Client: The target is large ribosomal subunit protein bL9 from Planctomycetota: MKVLELLLVQDVPKLGRKGEIVKVKNGYGRNFLLPNKMASTVTKESLRQLEVEKKRQLQLELAKKEELKKMAKVLEVSTCNIEIKANEEGKLFGSISYATISEVFQKMGFDVKAEDIELEDASRYPIKELGIFPIQIRLHPEITAKGKVWVVPETES

The starting minibinder is: SRERMEELRREFEELMRELREEAKKEPKSTRRWVKIFEQMFEMVAKNLRPEDMEGLRRFVERIAKRIKSKKLRELMEELFQILAEMAEAAQ

This is the structural model for those sequences.
Amino acid sequence: MKVLELLLVQDVPKLGRKGEIVKVKNGYGRNFLLPNKMASTVTKESLRQLEVEKKRQLQLELAKKEELKKMAKVLEVSTCNIEIKANEEGKLFGSISYATISEVFQKMGFDVKAEDIELEDASRYPIKELGIFPIQIRLHPEITAKGKVWVVPETES
Amino acid sequence: SRERMEELRREFEELMRELREEAKKEPKSTRRWVKIFEQMFEMVAKNLRPEDMEGLRRFVERIAKRIKSKKLRELMEELFQILAEMAEAAQ
């Protein structure tokens, strides 16, 4: 007859999301949700703890975004140099891929993956010539760094 | 200065013209390296940023080592200096 009102402490498919108050049959709540720590009783304390956790998560997300914005600014002024053999017409004997560019950034201390790099002019990929190649590096769906790859000839010795 | 920038751009174009004329006196391989130099400098001149000057300096040094003509190397250095001044003036 009566339902049990519970606060979800994790997402439960087809029932609700973490932080929602749901009404469930007493047996389901007492014998499944509560013992498995999928929900808790609705009290002033449980609601207060949920609010504290939400504020903590928000602060972590904001701090992460700020760190990525700082990384984007550093990437935009950093020089990605690739020294490679080229013929007298400035053509490479091979090509430069996003994997190679990622490796250079990783050696510079940036955790940049190949799938997050894109030439601004896609028709110039793969890189087969000397030059300056503007790129975009996606650090976050809302944060993109604009950089350049400098492909220069090796020192002749 | 807007006036200073216009002076620097005029000097840049004059030196580029002189570079092209001097390159005509050189073997085919040298002319091709000068062409690469021209393309890089025109690209940088279109979007002047002070942070690009260190990379450009390294590039100039690498291309210049492949050029035997002293006059061409001197023109390349003058062009670098002009772009550096243009980048400062653009701030």
């Amino acid at each position: 007859m009566k339902v049990l009102e519970l606060l979800l402490v994790q997402d439960v498919p087809k029932l609700g999301r973490k932080g929602e108050i749901v009404k469930v049959k007493n047996g389901y709540g007492r014998n499944f949700l509560l013992p498995n720590k999928m929900a808790s009783t609705v009290t002033k304390e449980s609601l207060r703890q949920l609010e504290v956790e939400k504020k903590r998560q928000l602060q972590l997300e904001l701090a992460k975004k700020e760190e990525l914005k700082k990384m984007a600014k550093v990437l935009e002024v950093s020089t990605c140099n690739i020294e490679i053999k080229a013929n007298e017409e400035g053509k490479l004997f091979g090509s430069i891929s996003y994997a190679t560019i990622s490796e250079v950034f990783q050696k510079m201390g940036f955790d940049v993956k190949a799938e997050d790099i894109e030439l601004e002019d896609a028709s110039r990929y793969p890189i087969k010539e000397l030059g300056i190649f503007p790129i975009q590096i996606r650090l976050h769906p809302e944060i993109t760094a604009k950089g350049k790859v400098w492909v220069v000839p090796e020192t002749e010795s | 200065s807007r006036e200073r920038m216009e002076e620097l751009r005029r000097e840049f174009e004059e030196l580029m013209r002189e570079l092209r004329e001097e390159a005509k006196k050189e073997p085919k391989s040298t002319r091709r390296w000068v062409k690469i130099f021209e393309q890089m400098f025109e690209m940088v001149a279109k979007n002047l940023r002070p942070e690009d000057m260190e990379g450009l300096r390294r590039f100039v040094e690498r291309i210049a080592k492949r050029i035997k003509s002293k006059k061409l190397r001197e023109l390349m250095e003058e062009l670098f200096q002009i772009l550096a001044e243009m980048a400062e003036a653009a701030q």

Consultant: All structures and binding effects here are model predictions, so experiments might show something different.

Client: The first variant makes L56V, F59N and R62Y in binder helix 3. L56 rests on target W150 and F59 on V152, while R62 forms a salt bridge with E83 and hydrogen bonds with T155 and the P153 backbone.

Consultant: Computed binding goes down, and the binder cannot be placed reliably. Losing hydrophobic bulk and polar links together may be too much, though no single substitution can be blamed.

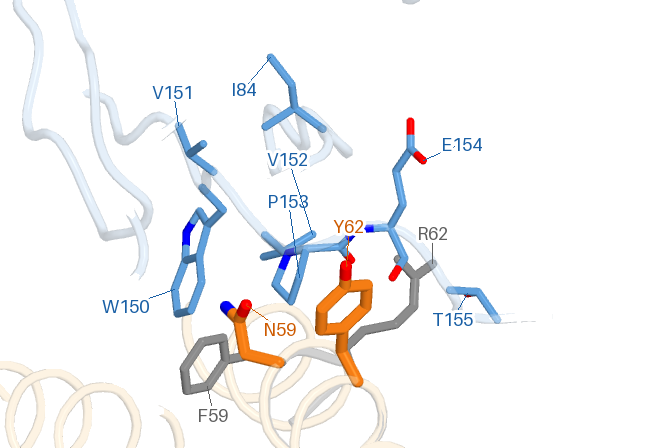
R62Y and F59N, overlaid on the earlier pose near target W150, V152 and P153, with old side chains gray, new ones orange and target residues blue. The close-ups each come from a single predicted structure, whose polar contacts are dashed; the text goes by what most predictions agree on, which may be fewer bonds.

Client: What about W33L in helix 2? The tryptophan lies against target E88, L130 and P153.

Consultant: It is expected to enhance affinity, and this becomes the working design. L33 touches E88 and E89, while binder F59 gains L130 and P153, and binder I63 also reaches P153. Removing the bulky ring probably lets helix 3 settle onto that hydrophobic patch.

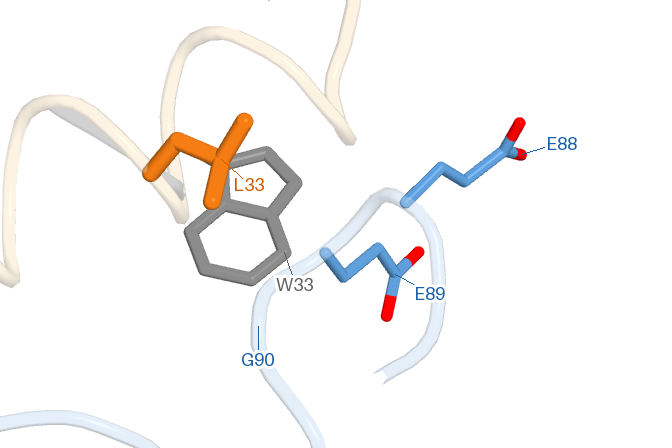
W33L beside target E88, E89 and G90, with the old binder overlaid on the new pose.

Client: Next are E51R and D52S in helix 3. E51 contacts target V77, and D52 pairs with K148 and leans on W150.

Consultant: The pair is computed to be strongly unfavorable. R51 only grazes T79 and S52 only grazes W150. The salt bridge disappears, and the more positive surface probably suits K148 poorly.

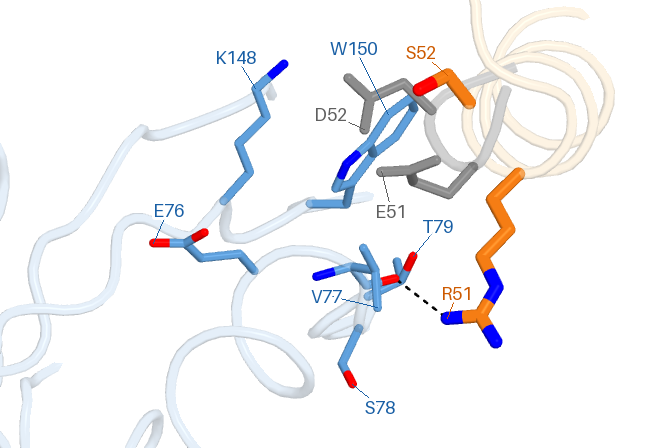
D52S and E51R near target V77, T79, K148 and W150.

Client: And R66G? This helix 3 arginine hydrogen-bonds to the backbone of target N87 and pairs with E156.

Consultant: Computed binding falls sharply, with no dependable placement. Glycine can make neither side-chain interaction and tends to loosen helices, so both effects may contribute.

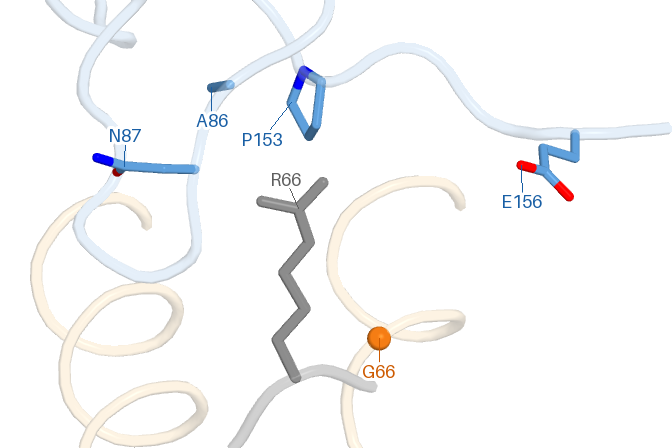
R66G near target A86, N87, P153 and E156.

Client: Suppose we combine R32A, D52N and R62Y. These residues form salt bridges with target E89, K148 and E83, respectively.

Consultant: That is expected to reduce affinity. A32 still touches E89 and Y62 touches P153, but N52 hardly reaches K148 or W150. The lost charge pairing is a likely cause, although each substitution's share is unknown.

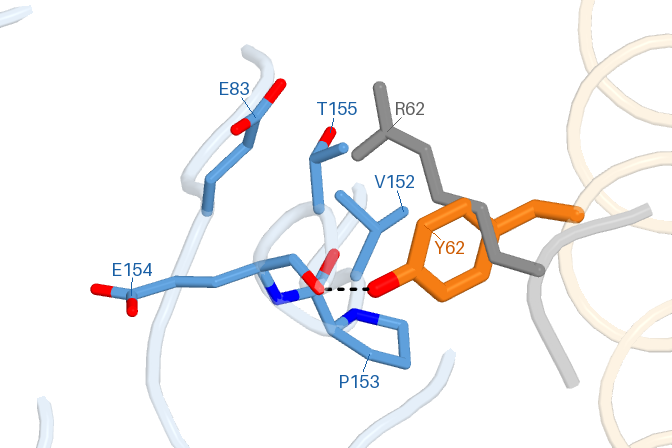
R62Y near target E83, P153 and T155.

Client: How do S29N and D52P fare? S29, in helix 2, sits against target E88, and D52 against K148 and W150.

Consultant: They are computed to be very unfavorable, and the binding position becomes uncertain. Proline removes the charge facing K148 and could distort helix 3, while asparagine may crowd E88.

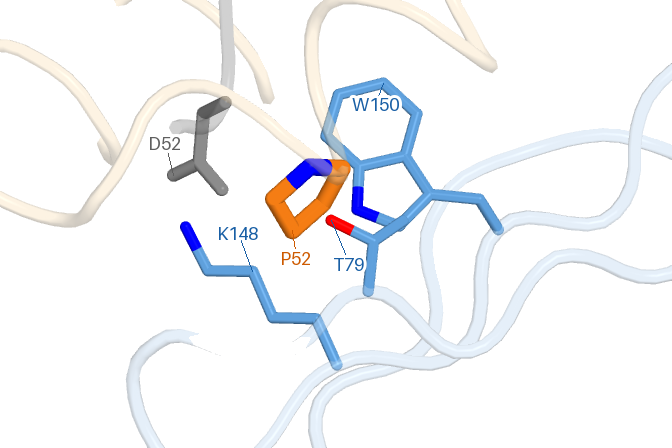
D52P overlaid on the earlier pose near target T79, K148 and W150.

Client: What happens with V44D and E51Q? V44, in helix 2, just brushes target I132, and E51 rests on V77.

Consultant: Computed binding goes down. D44 has no lasting target contact, Q51 scarcely meets V77, and binder M40 loses G131 and W150. An acid beside the hydrophobic contacts may disturb them, though neutralizing E51 could also matter.

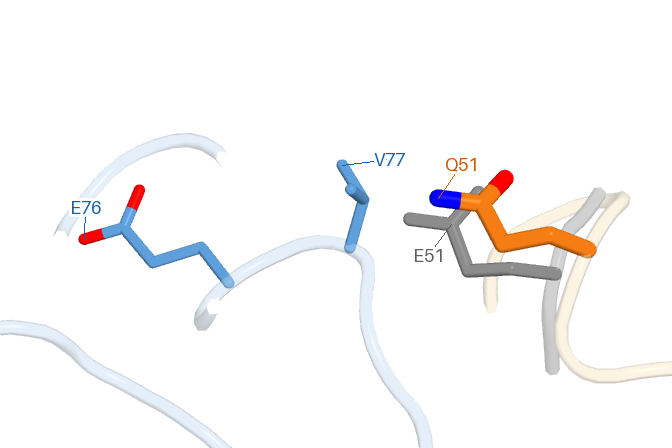
E51Q near target E76 and V77.

Client: Now take M43W and R62L. M43, in helix 2, covers target I132 and P134, while R62 bonds to E83 and the P153 backbone.

Consultant: Predicted affinity is essentially unchanged, so the working design stays. W43 keeps methionine's partners and adds K148, while L62 retains only nonpolar contact with P153. A gain may offset a loss, or R62's polar links may be dispensable.

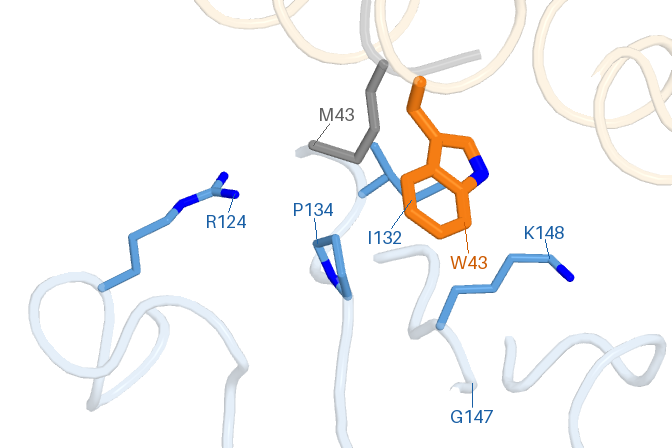
M43W near target I132, P134 and K148.

Client: What does I36V do? This helix 2 isoleucine touches target G90 and L130.

Consultant: It is expected to reduce affinity. V36 keeps L130 but loses G90, and binder F59 loses L130 and V152. The extra methyl group apparently helps hold this cluster together.

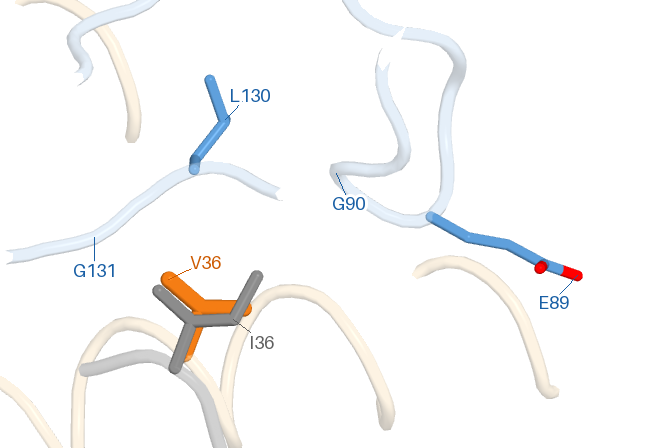
I36V near target G90, L130 and G131.

Client: And E51I alone, at the binder's contact with target V77?

Consultant: Computed binding drops steeply, and no clear binding arrangement emerges. Isoleucine might seem a natural partner for valine, so that contact does not explain the result. Glutamate's charge or greater helix preference may be what counts.

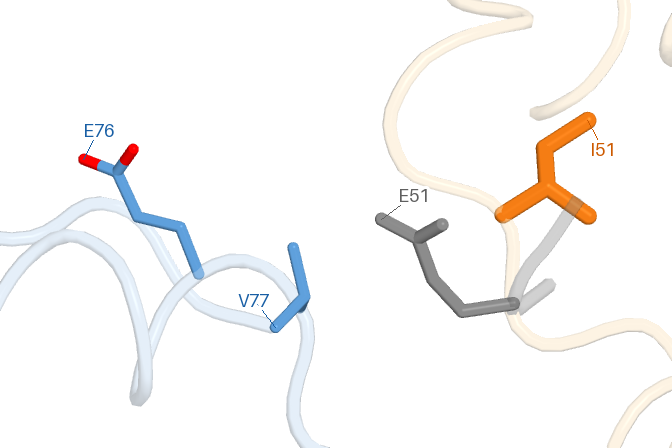
E51I near target E76 and V77.

Client: Consider S29A with M43Y. S29 meets target E88, and M43 meets I132 and P134.

Consultant: The combination is computed to be favorable and becomes the working design. A29 keeps E88, Y43 adds K148 to methionine's contacts, and binder E51 gains a salt bridge with K148. Alanine may steady the helix while the ring covers more surface, but their contributions cannot be separated.

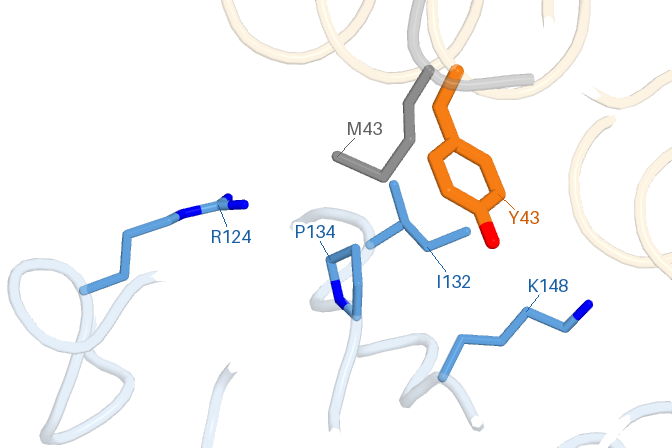
M43Y near target I132, P134 and K148.

Client: From there, what about A29T and E51K? A29 touches target E88, and E51 now contacts both V77 and K148.

Consultant: They are expected to reduce affinity greatly. T29 shifts to E89, and K51 makes only faint contact with V77 and T79. Reversing the charge near K148 plausibly hurts, consistent with the other E51 replacements.

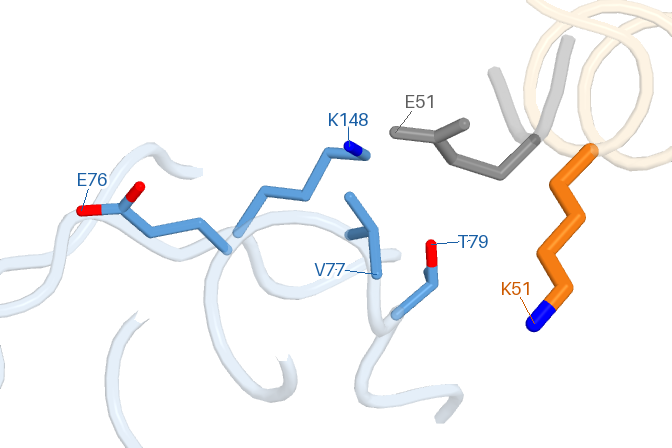
E51K near target V77, T79 and K148.

Client: Then A29L and L56F? A29 lies against target E88, while L56 only skims W150.

Consultant: Computed binding goes far down, leaving the binder without a trustworthy position. Both side chains grow, so crowding at either site is possible.

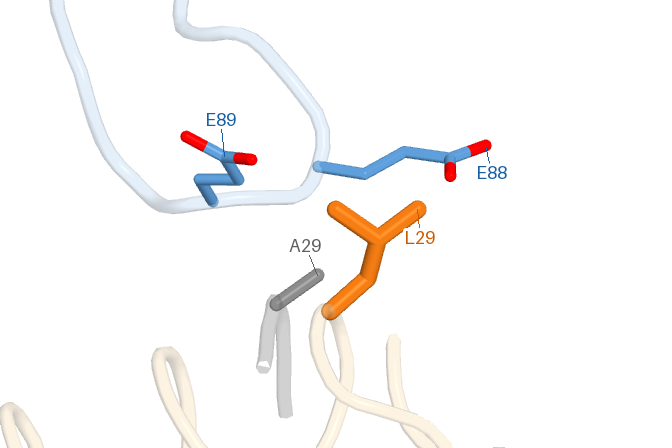
A29L near target E88 and E89.

Client: How about R32K, M40V and G55D? In helix 2, R32 pairs with target E89 near the like-charged K91, and M40 contacts G131, I132 and W150. G55, in helix 3, hardly touches W150.

Consultant: This variant is expected to enhance affinity and is carried forward as the working design. K32 touches E89 without the salt bridge, and V40 keeps methionine's partners. D55 hydrogen-bonds to T79 and lies against W150, while binder F59 gains G131 and W150. Filling the space beside glycine is an appealing explanation, but none of the substitutions is isolated.

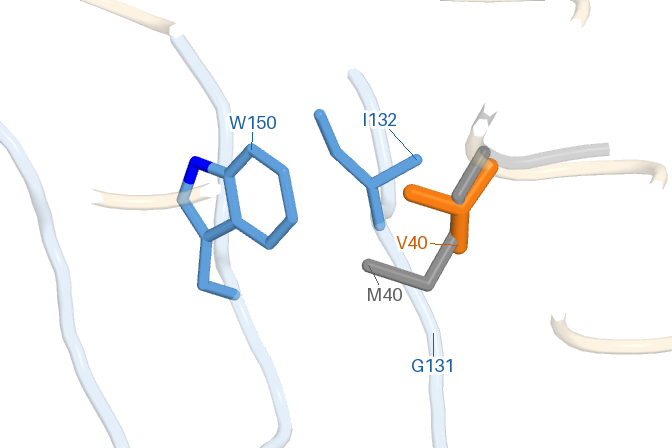
M40V near target G131, I132 and W150.

Client: What of K28R and E42R in helix 2? K28 brushes target E89, and E42 has no consistent partner.

Consultant: Computed binding stays about level, and neither is kept. R28 forms a salt bridge with E89, while R42 remains unengaged. Binder L33 loses E88 and binder E51 loses V77, perhaps cancelling any benefit.

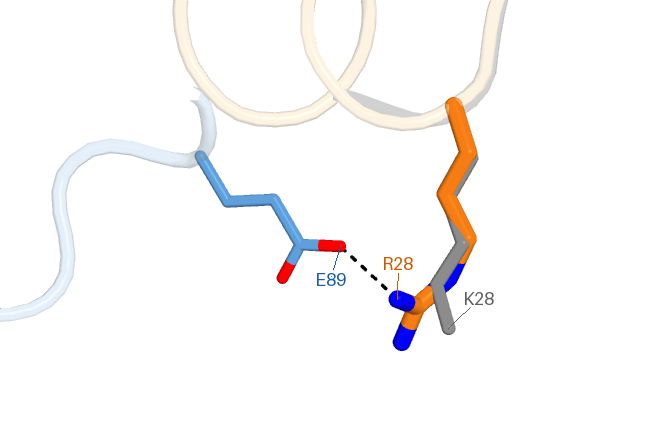
K28R beside target E89.

Client: And I36E with R58E? I36 contacts target G90 and L130, and R58, in helix 3, hydrogen-bonds to N81.

Consultant: They are computed to be unfavorable. E36 ends up beside target E129 and E58 near target E83. Each faces a like charge, so repulsion probably adds to the loss of isoleucine's hydrophobic contact.

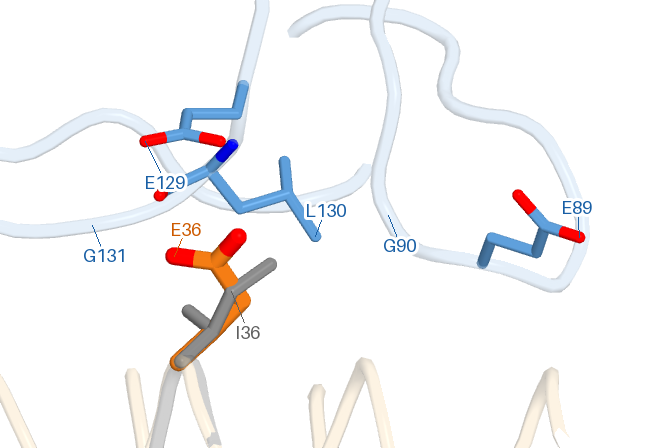
I36E near target G90, E129 and L130.

Client: What about V44A, D55E and F59P? V44 grazes target W150, D55 touches it and bonds to T79, and F59 rests on G131 and W150.

Consultant: Computed binding goes down markedly. A44 loses contact, E55 keeps the T79 bond and pairs with K148, and P59 touches W150 and V152. Proline within helix 3, replacing a large ring, is the likeliest culprit, though the others may contribute.

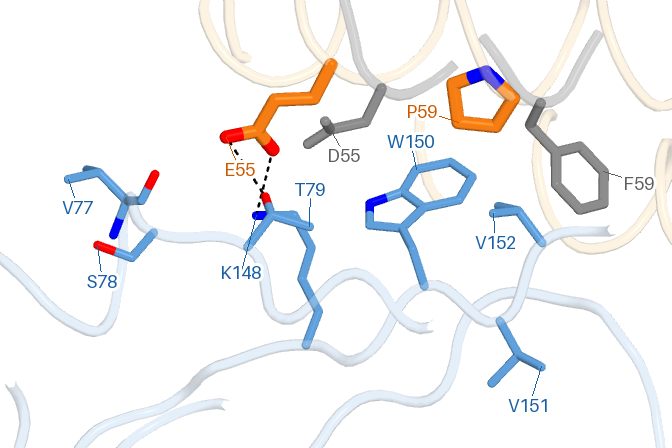
D55E and F59P near target T79, K148, W150 and V152.

Client: Which design comes out best overall?

Consultant: The one carrying S29A, R32K, W33L, M40V, M43Y and G55D. Its predicted binding is far better than the starting design's, and its interface is modelled with confidence. Its sequence is: SRERMEELRREFEELMRELREEAKKEPKATRKLVKIFEQVFEYVAKNLRPEDMEDLRRFVERIAKRIKSKKLRELMEELFQILAEMAEAAQ

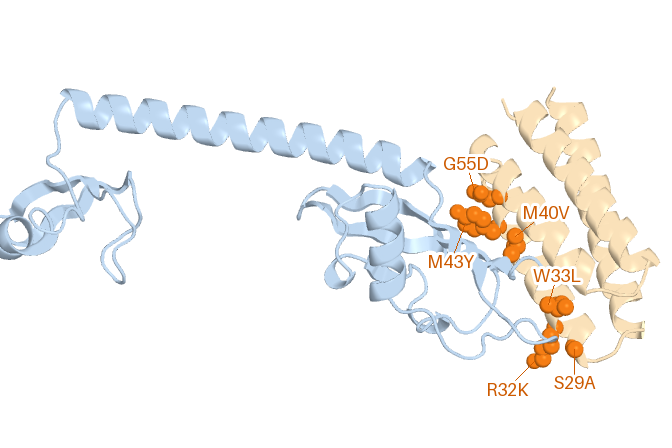
The final complex, with the target pale blue, the binder pale orange and side chains that differ from the start as orange spheres.

Client: So what does this target want from a binder?

Consultant: The predictions favor a closely fitted hydrophobic center, with binder I36, V40, Y43, L56 and F59 covering target L130, G131, I132, P134 and W150, and I63 on P153. Beside target E88 and E89, they favor leucine over tryptophan at binder position 33 and probably a small residue at 29.

Around that center, they favor acidic binder residues E51, D52 and D55 toward target V77, K148 and T79, and R66 reaching the backbone at target N87. Binder R58 and R62 add polar links to target N81 and E83, although R62 may be replaceable.

Single substitutions give the clearest support for L33, I36, E51 and R66. The combined variants suggest avoiding proline in helix 3, positive charge at 51, acids facing target E129 or E83, and extra bulk at 29 or 56. An added salt bridge does not by itself guarantee better predicted binding.